Interviewer: How does a nanobody grip a surface where acidic side chains lie among greasy ones? That is the problem posed by this site on a CheW-like domain-containing protein from a Chloroflexota bacterium.

The target sequence is: MRVIFEDVVVPDVGSLDLSVPATPEIRISAVRARQLVGIYMGNYVGLFLHGQTLDELVVREDRVYWRVPVILSRGRQGRIGIVGAVDVDADTGELMLDDLLIAEIKENARNLTTRQALEPVG

The starting nanobody is: EVQLVESGGGLVQPGGSLRLSCTASGMLFSRYDNGWYRQAPGNQRELAATISSGGTTKYADSVKGRFTISRDKNTVYLQMNSLKPEDTAVYYCHLLYKGYVSPDKEYWGQGTQVTVSS

Designer: It has to cover hydrocarbon without stranding charges. All structures and binding effects here are computed, not measured, and numbering runs sequentially along each chain. Initially, CDR1 lies along the target's Met96 to Leu101, CDR2 meets its Asp7, and CDR3 spans its Ile82 to Ala85 strand and the helix bearing Glu104.

Interviewer: What does p.Arg31Met do in CDR1?

Designer: It is predicted to be beneficial, and becomes the working design. Arginine rests on the target's Leu101, whereas methionine lies against its Met96, Leu97 and Asp98. A flexible, uncharged chain probably suits this partly greasy stretch, even though some contacts elsewhere are lost.

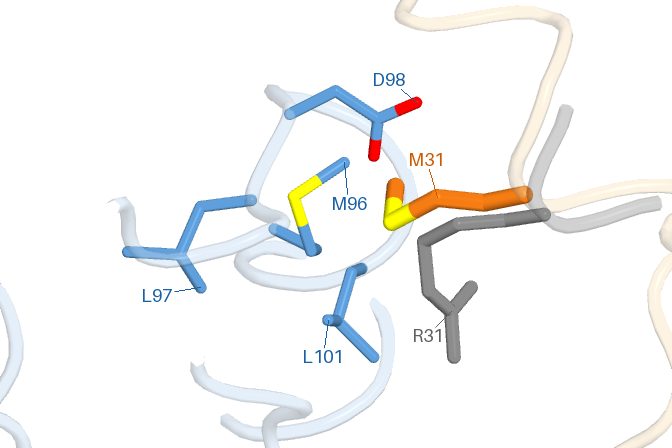
p.Arg31Met beside target Met96, Leu97, Asp98 and Leu101, with the old side chain gray, the new orange and target residues blue. Throughout, dashed lines are the polar contacts of just the one model drawn; only those that persist from model to model count as bonds in the text.

Interviewer: And p.Gly54Arg/p.Thr56Ile/p.Lys105Tyr?

Designer: The calculation strongly disfavors it. In the working design, CDR2's Gly54 and Thr56 contact the target's Asp7, while CDR3's Lys105 pairs with its Glu104 and Glu107. The variant has no reliable placement, so blame cannot be divided.

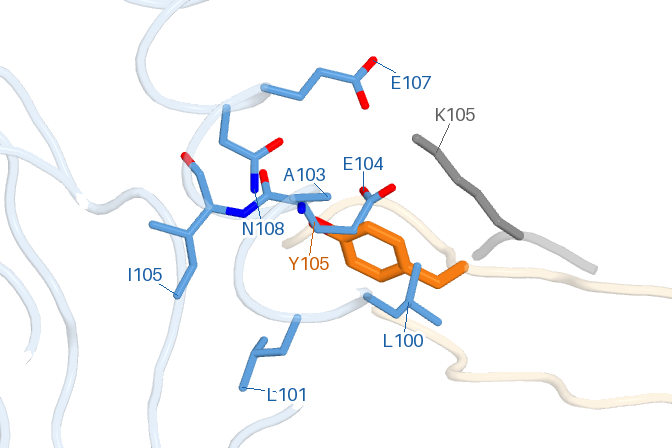
p.Lys105Tyr near target Glu104 and Glu107, with the variant overlaid on the earlier pose.

Interviewer: What about p.Tyr32Ile, in CDR1?

Designer: That is predicted to be deleterious. Tyrosine hydrogen-bonds to the target's Asp98 and covers its Leu100, while isoleucine only grazes Asp98. The binder's Leu28 also loses its backbone bond to Asp98. Greasiness apparently cannot substitute for the ring's reach and hydroxyl.

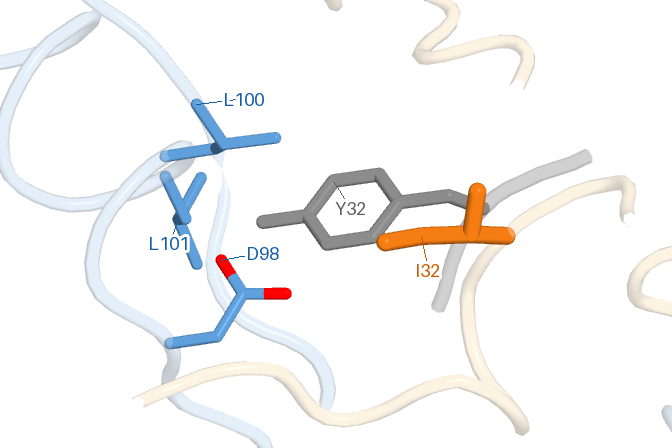
p.Tyr32Ile with target Asp98, Leu100 and Leu101.

Interviewer: How does p.Tyr100Asp/p.Ser102Val fare in CDR3?

Designer: It is predicted to be severely damaging, with no dependable pose. Tyr100 normally covers the target's Ile82, Gly84 and Ala85, and Ser102 brushes its Glu104 and Asn108. A carboxylate seems ill suited to that nonpolar strand, though valine may contribute.

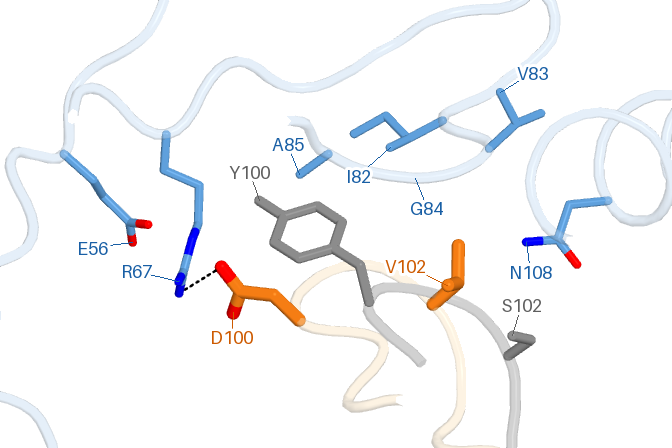
p.Tyr100Asp/p.Ser102Val near target Ile82, Gly84, Ala85 and Asn108.

Interviewer: In CDR2, what comes of p.Ser52Arg/p.Ser53Gly?

Designer: The pair is predicted to be neutral, and is not kept. Arginine exchanges serine's hydrogen bond to the target's Asp7 for a salt bridge, and position 53 remains marginal. The charge pair may barely repay the cost of shedding water.

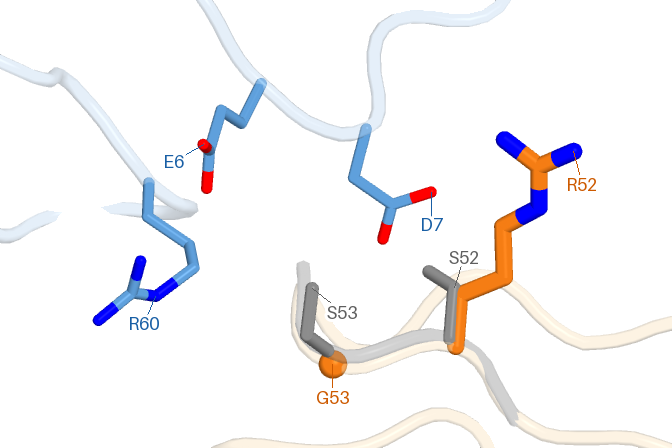
p.Ser52Arg/p.Ser53Gly with target Glu6, Asp7 and Arg60.

Interviewer: And nearby, p.Gly55Asp?

Designer: It is predicted to be tolerated, without earning a place. Glycine skims the target's Asp7 and Glu61, and aspartate skims only Asp7, probably too lightly for its charge to matter.

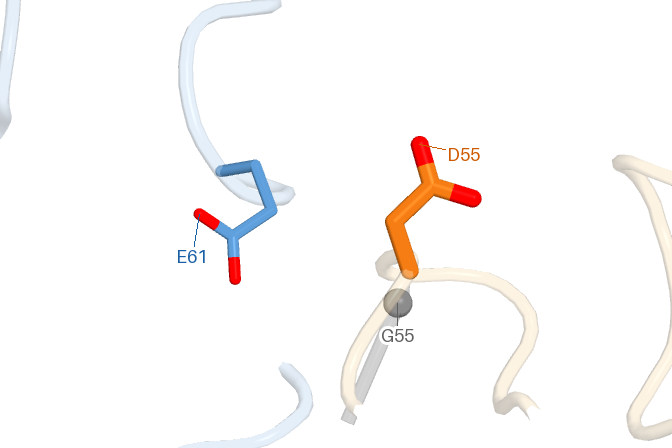
p.Gly55Asp near target Glu61.

Interviewer: What happens with p.Ser53Trp/p.Tyr97Thr?

Designer: This is disfavored by the calculation. Tryptophan settles against the target's Glu6 and Arg60, which serine hardly reaches. In CDR3, however, threonine gives up most of tyrosine's contact with the target's Leu100 and Glu104. That loss may outweigh the gain, but neither replacement is isolated.

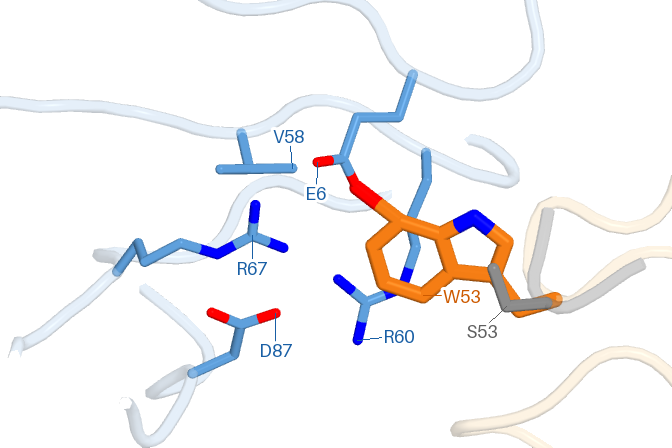
p.Ser53Trp with target Glu6, Arg60 and Arg67.

Interviewer: And p.Gly54Trp alone?

Designer: The replacement is predicted to be damaging. Glycine's backbone hydrogen bond to the target's Asp7 gives way to a ring against Glu6, Asp7 and Arg60. The loop may need glycine's flexibility more than extra contact.

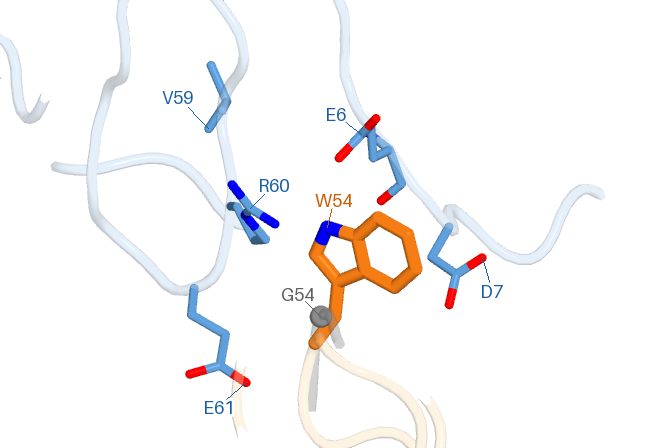
p.Gly54Trp with target Glu6, Asp7 and Arg60.

Interviewer: What of p.Met31Arg/p.Ser53Asn?

Designer: Together they are predicted to be deleterious. The restored arginine bonds to the backbone of the target's Met96, but loses methionine's contact with Leu97 and Asp98 and approaches the positive Arg60. Asparagine leans on that same Arg60. The result fits the earlier preference for binder Met31.

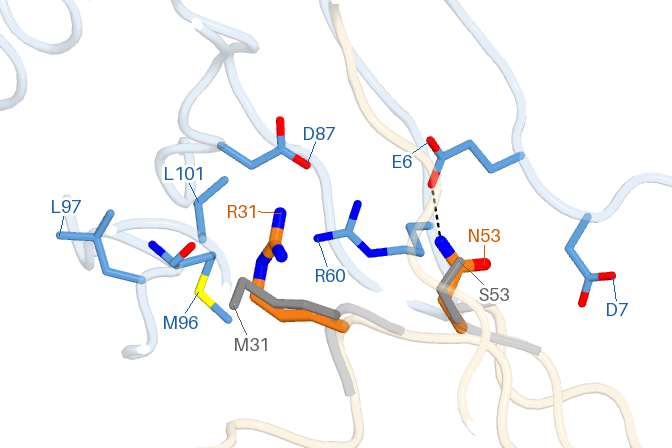
p.Met31Arg/p.Ser53Asn with target Arg60, Met96 and Leu97.

Interviewer: How about p.Leu28Lys/p.Ser53Lys?

Designer: The calculation favors it, and both lysines join the working design. In CDR1, Lys28 retains leucine's backbone bond to the target's Asp98, adds a salt bridge to Glu94, and bonds to the backbone of Leu95 and Leu97. Lys53 pairs with the target's Glu6, although it lies near Arg60 and Arg67. Lys28 looks the better matched, but the credit is shared.

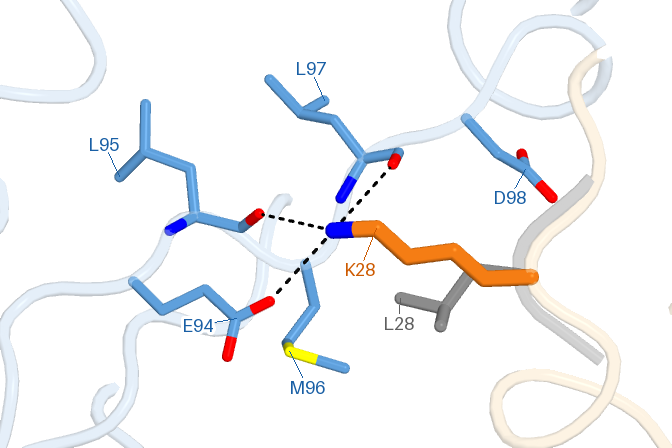
p.Leu28Lys along target Glu94 to Asp98.

Interviewer: From there, what does p.Lys28Ser/p.Ser30Tyr/p.Tyr97Lys do?

Designer: It is predicted to be neutral, so the working design stands. Ser28 keeps only the backbone bond to the target's Asp98, and Tyr30 finds no lasting partner. Lys97 still covers the target's Leu100 and takes over the Glu104 salt bridge from binder Lys105. Binder Ser102 gains hydrogen bonds, so gains and losses may cancel.

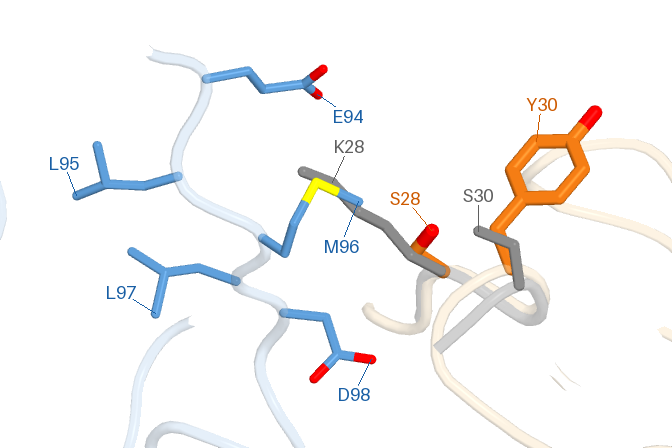
p.Lys28Ser/p.Ser30Tyr beside target Glu94 to Asp98.

Interviewer: And p.Ser102Ile?

Designer: It is predicted to be deleterious. Both side chains only brush the target's Glu104 and Asn108, so the contacts do not explain the result. A greasy branch may simply suit these polar neighbors poorly.

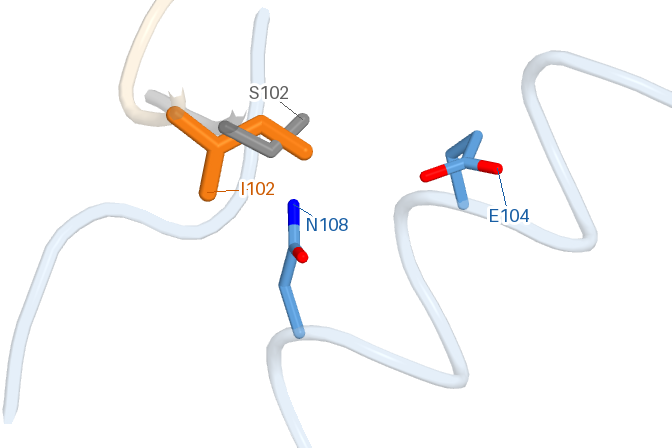
p.Ser102Ile with target Glu104 and Asn108.

Interviewer: What follows from p.Tyr97Arg/p.Tyr107Leu, both in CDR3?

Designer: They are predicted to be tolerated, with no gain, and are set aside. Arg97 preserves tyrosine's packing and pairs with the target's Glu104, while binder Lys105 loses that pairing. Leu107 scarcely reaches the target's Leu100, which tyrosine covers. The salt bridge seems merely to change hands.

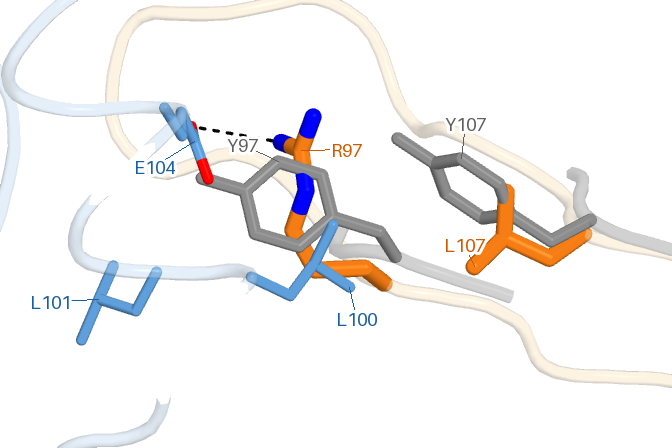
p.Tyr97Arg/p.Tyr107Leu with target Leu100, Leu101 and Glu104.

Interviewer: And p.Gly26Tyr/p.Tyr32Leu, in CDR1?

Designer: That combination is predicted to be highly damaging. Tyr26 loses glycine's backbone bond to the target's Asp99, and Leu32 loses tyrosine's hydrogen bond to Asp98 and most contact with Leu100. Binder Lys28 also parts from the target's Glu94, suggesting that the whole loop loosens.

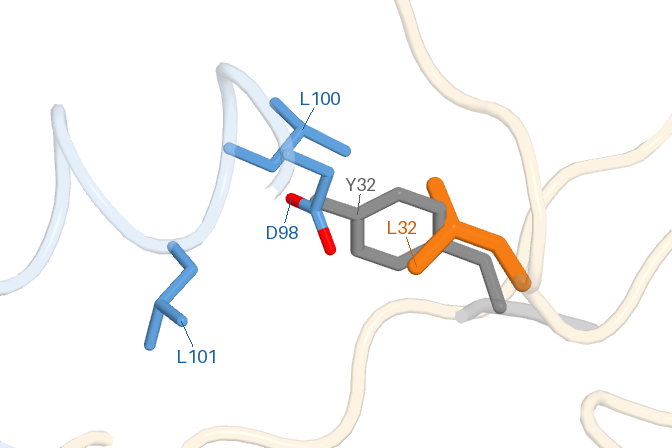
p.Tyr32Leu with target Asp98, Leu100 and Leu101.

Interviewer: What about p.Gly26Asn/p.Leu95Ile?

Designer: It is predicted to be neutral, and is not adopted. Asparagine keeps the backbone bond to the target's Asp99 and adds further hydrogen bonding, so glycine appears dispensable here. Binder position 95, in CDR3, loses an already faint contact with the target's Leu100.

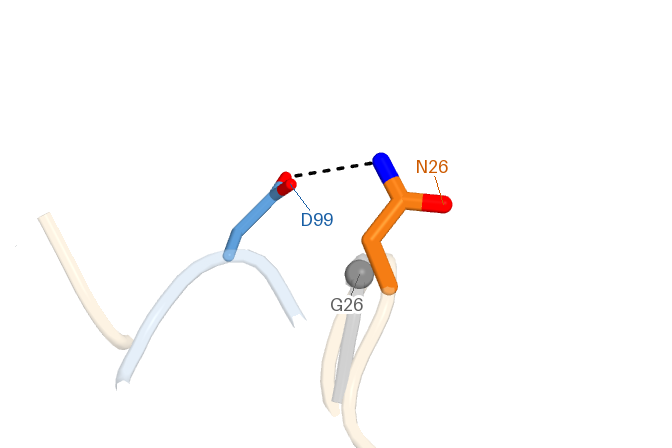
p.Gly26Asn with target Asp99.

Interviewer: How does p.Tyr32Gln/p.Tyr100Val/p.Tyr107Lys come out?

Designer: It is heavily disfavored by the calculation, and no trustworthy pose emerges. Binder Tyr32 and Tyr107 flank the target's Leu100, and Tyr100 covers its Ile82 strand. Removing these rings together plausibly strips too much packing.

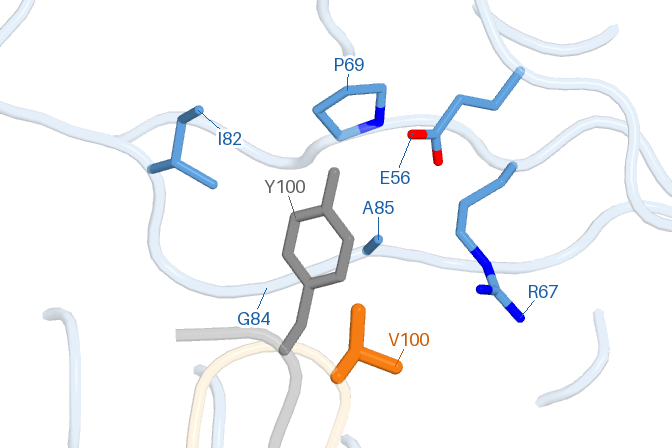
p.Tyr100Val near target Ile82, Gly84 and Ala85.

Interviewer: And p.Tyr32Ser/p.Tyr100Lys?

Designer: This is predicted to be severely deleterious, leaving the binding geometry uncertain. Serine is probably too short to span the target's Asp98 and Leu100, and lysine offers no flat face to its Gly84 and Ala85.

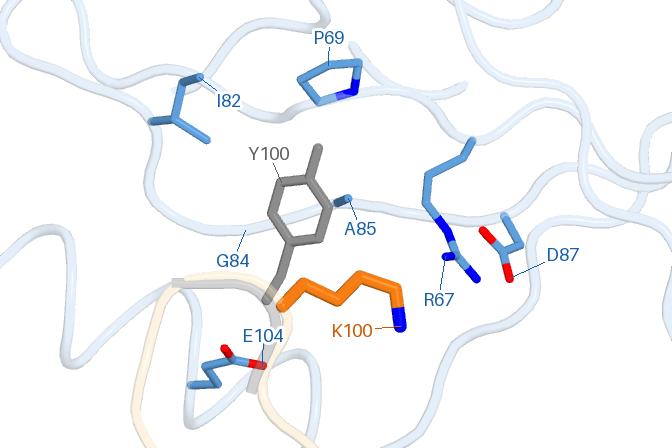
p.Tyr100Lys near target Arg67, Ile82, Gly84 and Ala85.

Interviewer: What does p.Tyr32Leu/p.Gly54Ser give?

Designer: It is predicted to be very damaging, with no credible placement. The original residues hydrogen-bond to the target's Asp98 and Asp7, respectively. Each position also suffers when replaced alone in other trials, so both may contribute.

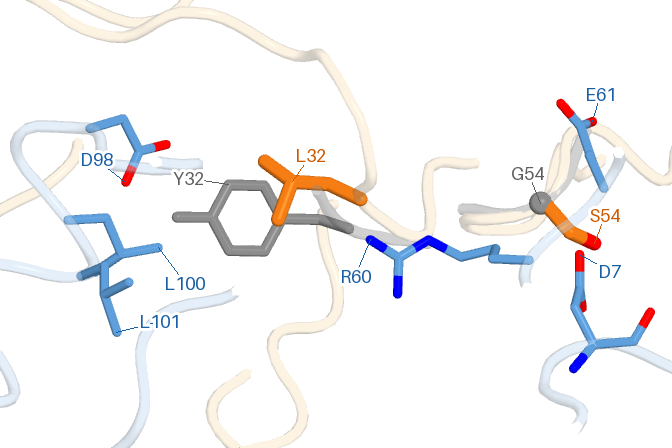
p.Tyr32Leu/p.Gly54Ser near target Asp7, Asp98 and Leu100, with the variant overlaid on the earlier pose.

Interviewer: And p.Phe29Leu/p.Thr56Val/p.Tyr97Met?

Designer: The set is predicted to be advantageous, and becomes the working design. Val56 packs against the target's Asp7 and Val9, where threonine only grazes Asp7. Met97 keeps tyrosine's contacts with the target's Leu100 and Glu104 and adds Leu101. Position 29, in CDR1, has no persistent target contact either way. Better nonpolar fit is a plausible explanation, despite binder Lys53 losing its bridge to the target's Glu6, but no replacement can be singled out.

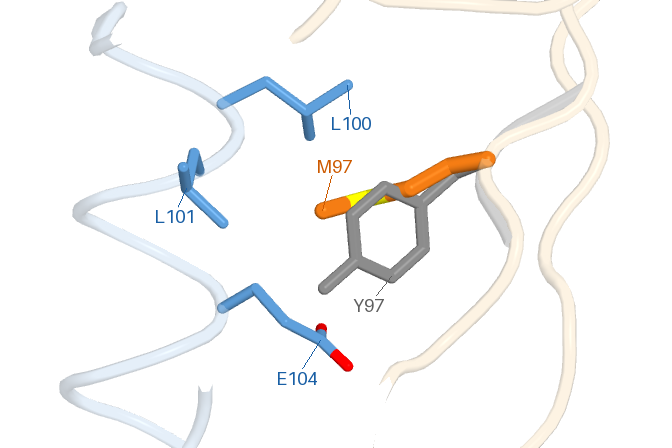
p.Tyr97Met with target Leu100, Leu101 and Glu104.

Interviewer: Which design is best overall?

Designer: This one, carrying p.Leu28Lys/p.Phe29Leu/p.Arg31Met/p.Ser53Lys/p.Thr56Val/p.Tyr97Met. The calculation favors it far above the start and models its interface confidently.

Its sequence is: EVQLVESGGGLVQPGGSLRLSCTASGMKLSMYDNGWYRQAPGNQRELAATISKGGVTKYADSVKGRFTISRDKNTVYLQMNSLKPEDTAVYYCHLLMKGYVSPDKEYWGQGTQVTVSS

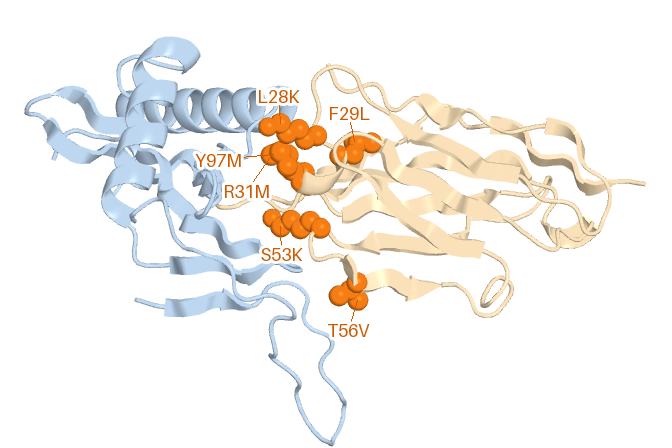
The final complex, with the target pale blue, the binder pale orange and side chains that differ from the start as orange spheres.

Interviewer: So what does this target want from a binder?

Designer: The predictions favor tyrosine at binder position 32, bonding to the target's Asp98 and covering Leu100, and methionine at 31 against its Met96 to Leu101 stretch. Binder 97 seems to need a long side chain over the target's helix, and Tyr100 appears worth keeping on the strand, although it is only ever replaced alongside other residues. Backbone bonds from binder 26, 28 and 54 to the target's Asp99, Asp98 and Asp7 are best preserved, with glycine at 54.

At the edges, the favored design sets Lys28 against the target's Glu94, Lys105 against its Glu104 and Glu107, and Val56 beside its Val9. The predictions argue against losing the ring at binder 32, restoring arginine at 31, or adding bulk at 54 or 102. Extra positive charge is no general remedy on this acidic surface, since a new salt bridge can simply displace an existing contact.